# Nanobody substitutions against a Francisellaceae biotin/lipoyl-containing protein

The target was a biotin/lipoyl-containing protein from Francisellaceae, possibly a single domain of it. Its binding site spanned strands and loops, combining nonpolar side chains with several acidic ones.

Target sequence: MSIEIVKVPDFGDYDNVDVIEVNVAGGDVIAEEDSLITLETDKASMEVPSPFAGKITKLTVKVGDKVSQGTAIMEVEVESAADQAATTQSQP

Starting nanobody: DVQLVESGGGLVQPGGSLRLSCAASESIARYKLMAWYRQGPGEQRELVAVINRDDNALYADSVKGRFTISRDNAKNMVYLLMSNLRPEDTAVYYCNRIWGYPWGQGTQVTVSS

This is the structural model for those sequences.
């Protein structure tokens, strides 16, 4: 198992974007493409999808926060077949 | 995994327009975010535009007001309409999901007089 940090992806040149919704909580089990948070700019709302499956161990953002590309959103414990498969594929 | 094939690039004069297409091998309706990226000569790949499932979009500052991203889930297509092109828009253009899964060949756009 490993702890992975999910960070705000690149949305272009947007900084200090408002977190308007947090769709998950610590302890939740999530799948790839599950909605994690919703960010709002003056032009659009964007749901940030999960890049992988796992169990959320820590949230590092809350509604009302301002975030930018690379800001940590949460920590996820990845024990999935993908994590086990990635470990097997790449060594060990 | 979805395969993405970019097309529609070419040589165009400054001030011209092009429409890029991205054909997906599978339904793209499940993906919350689809995006266009570009990589100029000797540069790193950078985001150009991103569109959500509600057809709302965000753009890099360098292309705001000139480019329009759209998606057609029924045809499994993503588009980038480029207007008022400038020489600095010269790049290979790629479409992908926001997390940057396997990249296609891209489509070359060259803006030159």
């Amino acid at each position: 198992m490993s702890i992975e940090i999910v960070k705000v992806p690149d949305f272009g040149d947007y900084d200090n974007v408002d977190v308007i919704e947090v769709n998950v909580a610590g302890g939740d089990v999530i799948a790839e493409e599950d909605s994690l948070i919703t960010l709002e700019t003056d032009k659009a709302s964007m749901e940030v999808p999960s890049p992988f499956a796992g169990k959320i161990t820590k949230l590092t953002v809350k509604v009302g926060d301002k975030v930018s590309q690379g800001t940590a959103i949460m920590e996820v414990e990845v024990e999935s077949a993908a994590d086990q498969a990635a470990t097997t594929q790449s060594q060990p | 995994d979805v395969q993405l094939v970019e097309s529609g690039g070419g040589l165009v004069q400054p001030g011209g327009s092009l429409r890029l297409s991205c054909a997906a091998s599978e339904s793209i309706a499940r993906y919350k975010l689809m995006a266009w990226y570009r990589q100029g000569p000797g540069e790193q790949r950078e985001l150009v535009a991103v569109i959500n499932r509600d057809d709302n979009a965000l753009y890099a500052d360098s292309v705001k007001g000139r480019f329009t991203i759209s998606r057609d889930n029924a045809k499994n297509m993503v588009y980038l309409l480029m207007s008022n092109l400038r020489p600095e828009d010269t790049a290979v253009y790629y479409c992908n999901r926001i997390w940057g899964y396997p990249w296609g060949q891209g489509t070359q756009v060259t803006v030159s007089s």

The site included target Pro9, Phe11, Met46, Pro49 and Pro51, alongside the acidic Asp13, Glu32, Glu33 and Glu47. All structures and effects on binding were computed, and none was tested experimentally. Substitutions always refer to the binder, numbered sequentially rather than by an antibody scheme. Each step began from the best design so far, initially the starting nanobody, and was compared with it.

## Step 1. N52T and A57D

In CDR2, binder Asn52 hydrogen-bonded to the target's Ser45 backbone and rested against its Met46, which binder Ala57 only grazed. Checked in silico, the pair looked like a downgrade and was dropped. Thr52 kept only marginal contact and Asp57 made no lasting contact, while binder Lys64 approached the like-charged target Lys43. The shorter threonine may have been unable to reach the backbone.

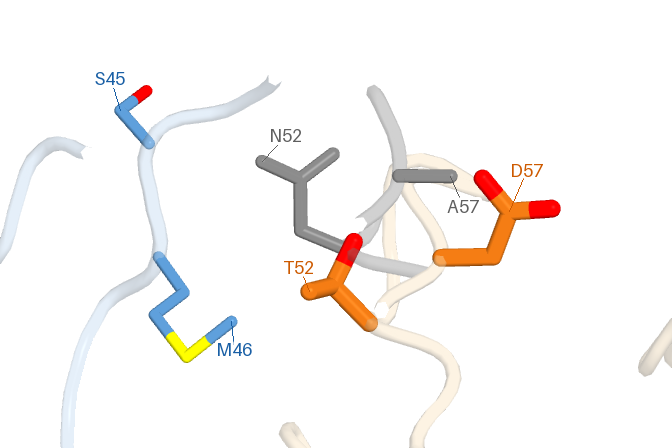
N52T and A57D near target Ser45 and Met46, with old side chains gray, new ones orange and target residues blue. Throughout, dashed lines are the polar contacts of just the one model drawn; the text counts only contacts that most of the models share.

## Step 2. A57M and W99K

Binder Ala57 skimmed target Met46. In CDR3, Trp99 lay against target Val6, Pro9 and Pro51 and hydrogen-bonded to the Pro49 backbone. The variant was predicted to be a far worse binder and was discarded. It could not be placed reliably, perhaps because a charged, flexible lysine was a poor replacement for a ring against prolines.

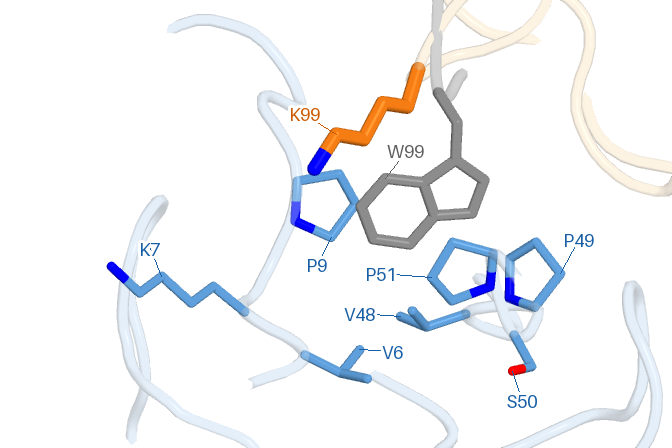
W99K, overlaid on the earlier design's pose, near target Val6, Pro9, Pro49 and Pro51.

## Step 3. N56H and Y101F

Binder Asn56 in CDR2 brushed target Ala44 and Met46, while Tyr101 in CDR3 hydrogen-bonded to target Glu32 and the Pro51 backbone. For predicted binding, the pair was inconsequential and was not kept. His56 remained peripheral, and Phe101, lacking the hydroxyl, lost both bonds, suggesting that they contributed little.

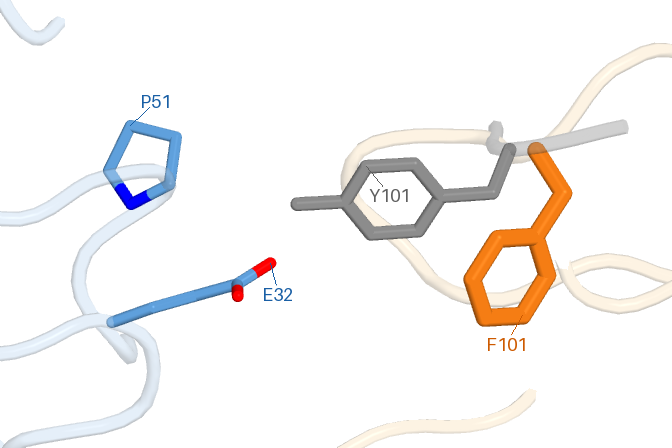
Y101F beside target Glu32 and Pro51.

## Step 4. L33S and L58Y

Binder Leu33 in CDR1 contacted target Phe11 and Pro49, and Leu58 in CDR2 nestled among target Phe11, Tyr14, Lys43 and Met46. With both substitutions, the binder was expected to bind much more loosely, and neither was retained. No dependable pose emerged. Tyrosine may have crowded the space around position 58, although serine's part could not be separated.

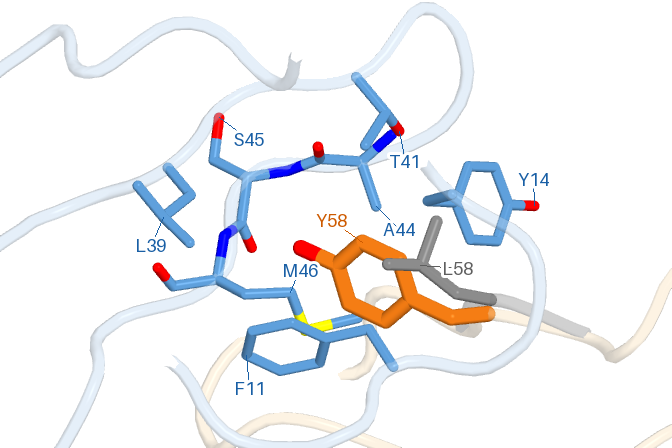
L58Y, overlaid on the earlier design's pose, among target Phe11, Tyr14 and Met46.

## Step 5. V50E and W99T

Binder Val50 in CDR2 lightly touched target Phe11 and Met46, while Trp99 covered the target's proline patch. In silico, the pair looked like a large downgrade and was rejected. The binding arrangement became uncertain. Placing a charge beside nonpolar residues and removing the aromatic ring were both plausible causes.

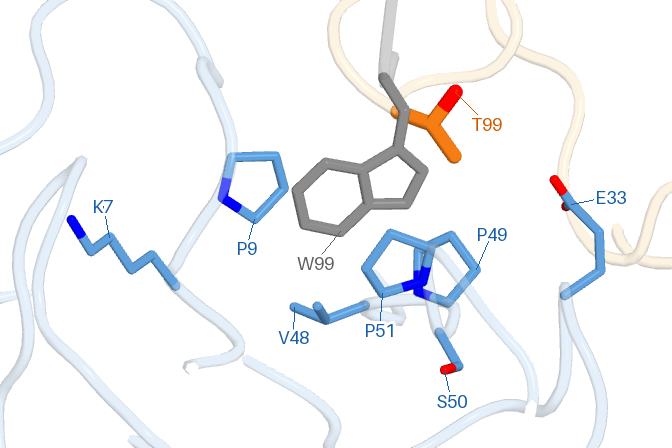
W99T near target Pro9, Pro49 and Pro51.

## Step 6. L33Y and R97M

Binder Leu33 met target Phe11 and Pro49, and Arg97 in CDR3 formed salt bridges with target Glu32 and Glu33. The variant was modeled as a worse binder than the best design so far and was set aside.

Met97 made no persistent contact, and the pose shifted. Tyr33 added contact with target Met46 and a hydrogen bond to the Glu47 backbone. Binder Arg30 and Lys32 gained salt bridges to target Glu32 and Glu47, respectively, but binder Asn52 lost its contacts. The gains apparently did not offset the losses.

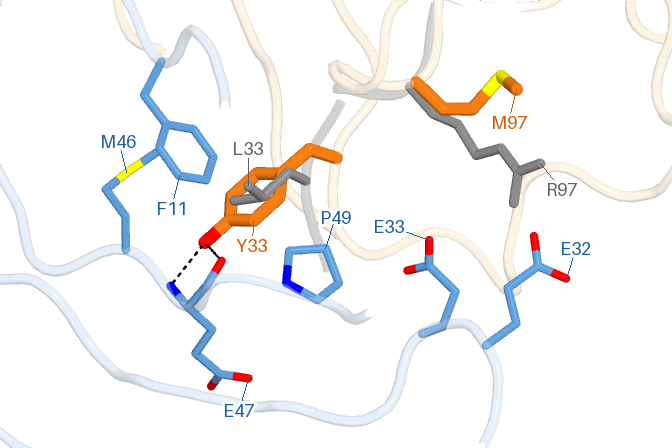
L33Y and R97M with target Phe11, Glu32, Glu33, Glu47 and Pro49.

## Step 7. V50Y and W99L

Binder Val50 sat at the fringe of target Phe11 and Met46, and Trp99 lay over the target prolines. The pair was computed to be very harmful to binding and was dropped. No convincing complex was obtained. Leucine's nonpolar character may have been insufficient without a flat ring, or tyrosine may have been too bulky at position 50.

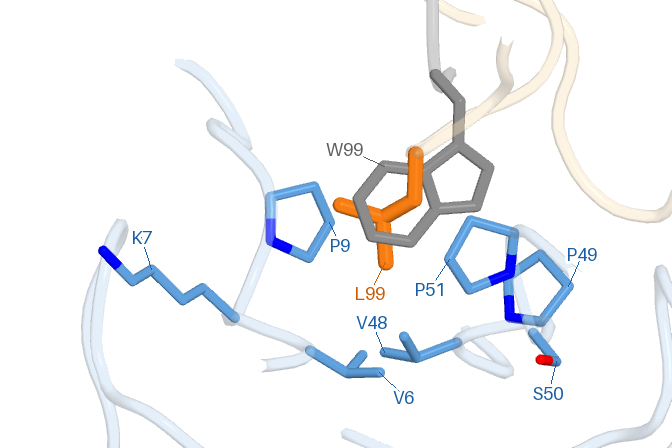
W99L near target Val6, Pro9, Pro49 and Pro51.

## Step 8. K32E and Y101K

Binder Lys32 in CDR1 hydrogen-bonded with target Glu33 and touched target Ser35, Glu47 and Pro49. Binder Tyr101 bonded to target Glu32 and Pro51. The variant was predicted to bind about as before and was not adopted. Binder Glu32 kept its backbone hydrogen bond to target Glu33 despite lying near the like-charged target Glu47, while Lys101 found no steady partner. The backbone bond, which survived charge reversal, may have mattered more than the side chain.

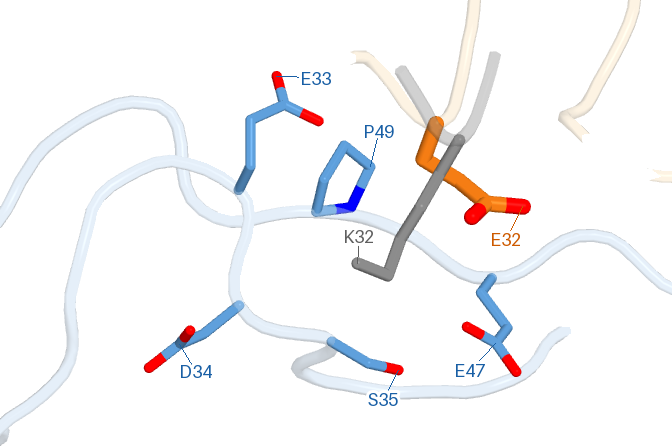
K32E beside target Glu33, Ser35, Glu47 and Pro49.

## Step 9. V50L and Y101S

Binder Val50 scarcely reached target Phe11 and Met46, and Tyr101 bridged target Glu32 and Pro51. In silico, the pair looked like a wash and was not kept. Leu50 made fuller contact with both neighbors, but binder Leu33 lost target Phe11, so one contact may simply have replaced another. Ser101 lost the tyrosine's bonds, which again seemed dispensable.

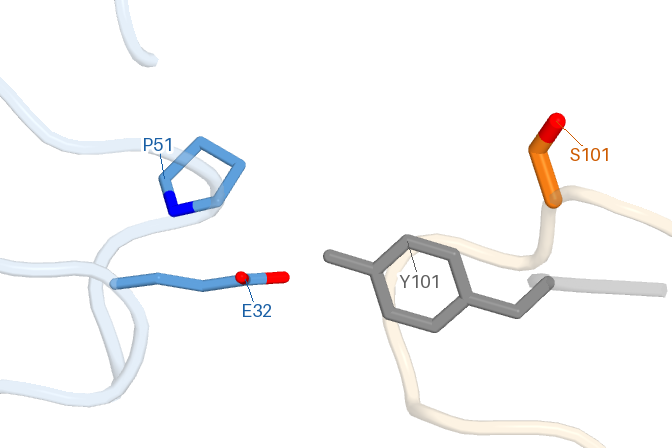
Y101S beside target Glu32 and Pro51.

## Step 10. Y31F and L58I

Binder Tyr31 in CDR1 leaned on target Glu33, while Leu58 contacted target Phe11, Tyr14, Lys43 and Met46. The variant was predicted to be about as good a binder, and the starting design stayed in place. Phe31 preserved its contact, Ile58 lost only target Lys43, and binder Trp99 gained target Val48. Similar size and chemistry probably explained the tolerance.

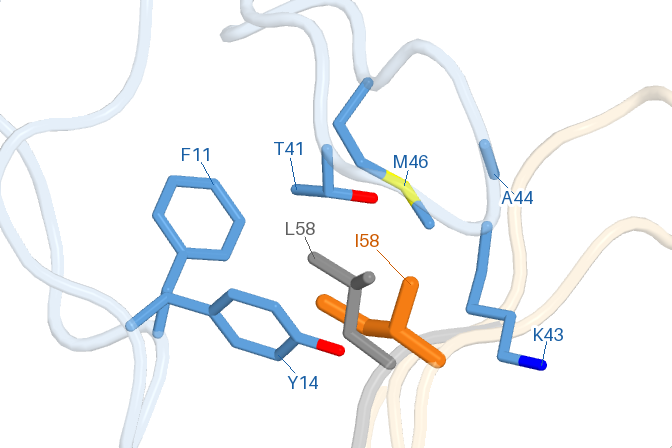
L58I among target Phe11, Tyr14, Lys43 and Met46.

## Step 11. L33Q and I98G

Binder Leu33 touched target Phe11 and Pro49, and Ile98 in CDR3 touched target Pro9 and Pro49. The pair was strongly harmful to predicted binding and was discarded. The binder's placement was unresolved. Glycine removed a nonpolar side chain and may have loosened the loop, though glutamine could also have contributed.

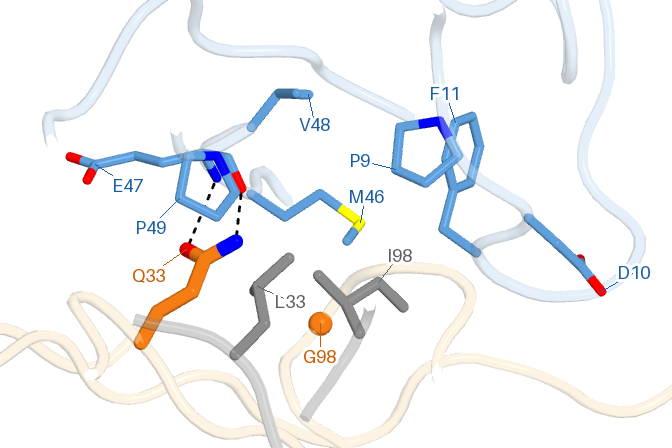
L33Q and I98G near target Pro9, Phe11 and Pro49.

## Step 12. Y31R and W99A

Binder Tyr31 rested on target Glu33, and Trp99 spanned target Val6, Pro9 and Pro51. With these substitutions, the binder was expected to bind far more loosely, and both were dropped. No pose could be trusted. Arginine might have complemented the nearby acid, but alanine probably left the prolines uncovered.

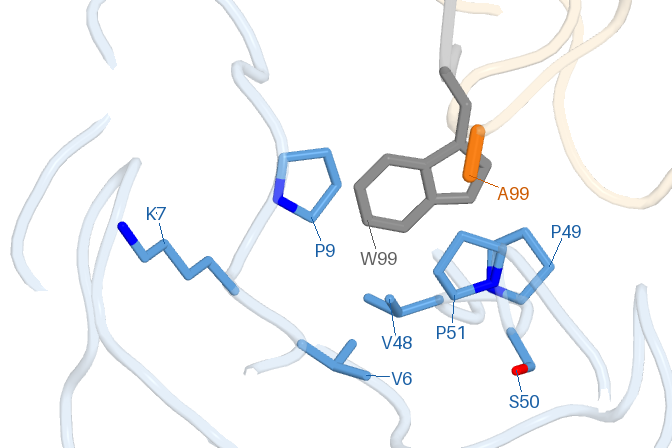
W99A near target Val6, Pro9, Pro49 and Pro51.

## Step 13. N56D and W99F

Binder Asn56 grazed target Ala44 and Met46. Trp99 contacted target Val6, Pro9 and Pro51 and bonded to the Pro49 backbone. In silico, the pair looked like an upgrade and became the best design so far.

Asp56 settled against target Ala44, and Phe99 against target Pro9, Pro49 and Pro51, while binder Leu33 lost target Pro49. Aromatic faces pair well with proline rings, and the tryptophan's hydrogen bond appeared unnecessary. Neither substitution could be credited alone.

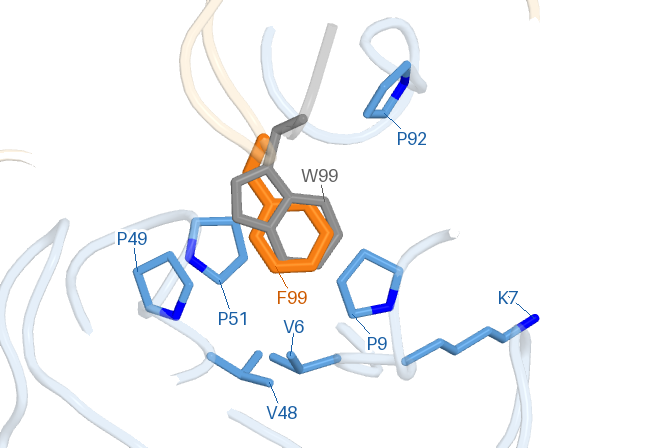
W99F with target Pro9, Pro49 and Pro51.

## Step 14. L33N and D54Y

Binder Leu33 now contacted target Phe11 and Met46, whereas Asp54 in CDR2 had no stable contact. The variant was predicted to be a better binder and was carried forward.

Asn33 hydrogen-bonded to the target's Glu47 backbone, and Tyr54 just reached that residue. Binder Val50 and Ile98 gained contact with target Met46 and Phe11, respectively. The small amide may have anchored the strand while its neighbors took over the leucine's packing. Removing an acid near target Glu47 could also have helped.

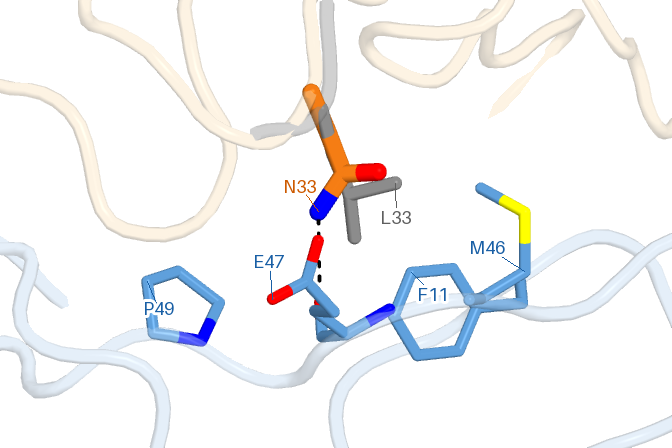
L33N with target Phe11, Met46, Glu47 and Pro49.

## Step 15. N33L and Y101N

Binder Asn33 bonded to the target's Glu47 backbone, while Tyr101 no longer held a steady contact. The pair was harmful to modeled binding and was not retained. Leu33 returned to target Phe11, Met46 and Pro49, but the hydrogen bond and the new contacts of binder Val50 and Ile98 disappeared. Since Asn101 also remained unengaged, the reversal supported a role for Asn33 without isolating it.

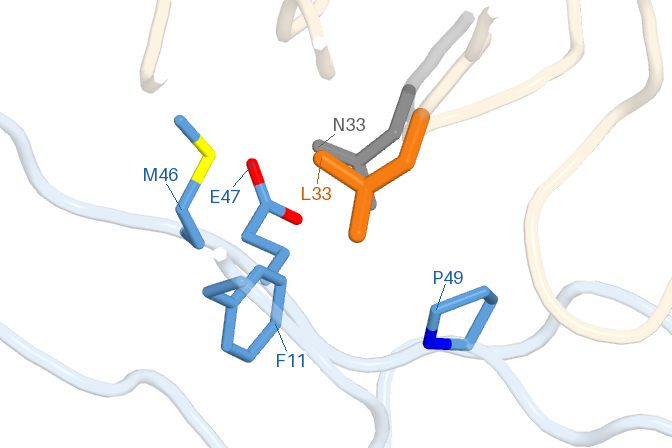
N33L with target Phe11, Met46, Glu47 and Pro49.

## Step 16. L58V and F99H

Binder Leu58 contacted target Phe11, Tyr14, Lys43, Ala44 and Met46, and Phe99 covered the target prolines. The variant was expected to bind much more loosely and was rejected. Val58 reached only target Tyr14, and the binder's framework Asp61 lost its hold on target Asp13. His99 kept the proline contacts, pointing toward the shortened residue 58, although histidine's polarity may also have been costly.

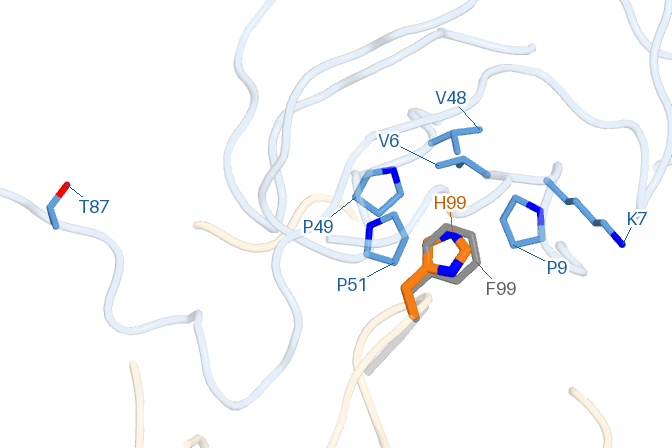
F99H with target Pro9, Pro49 and Pro51.

## The final design and what the target favors

The best design, from step 14, carried L33N, D54Y, N56D and W99F. It was predicted to bind far better than the start, with moderate confidence in its interface.

Final nanobody: DVQLVESGGGLVQPGGSLRLSCAASESIARYKNMAWYRQGPGEQRELVAVINRYDDALYADSVKGRFTISRDNAKNMVYLLMSNLRPEDTAVYYCNRIFGYPWGQGTQVTVSS

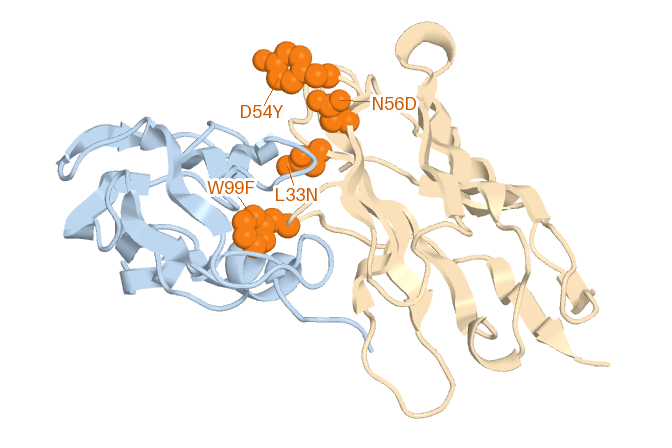
The final complex, with the target pale blue, the binder pale orange and side chains differing from the start as orange spheres.

The predictions favored a nonpolar aromatic ring at binder position 99 against the target prolines, supported by Ile98, and a leucine-sized side chain at 58 beside target Phe11, Tyr14 and Met46. Around this core, they favored Asn33 and Asn52 bonding to the target backbone at Glu47 and Ser45, and Arg97 pairing with target Glu32 and Glu33. Binder Arg53 also formed a salt bridge with target Glu47 in the final model. Binder position 101 appeared permissive.

The predictions argued against nonaromatic residues or histidine at binder position 99, valine or tyrosine at 58, glycine at 98, and glutamate or tyrosine at 50. Because every substitution was tested in a pair, these individual preferences remained inferences.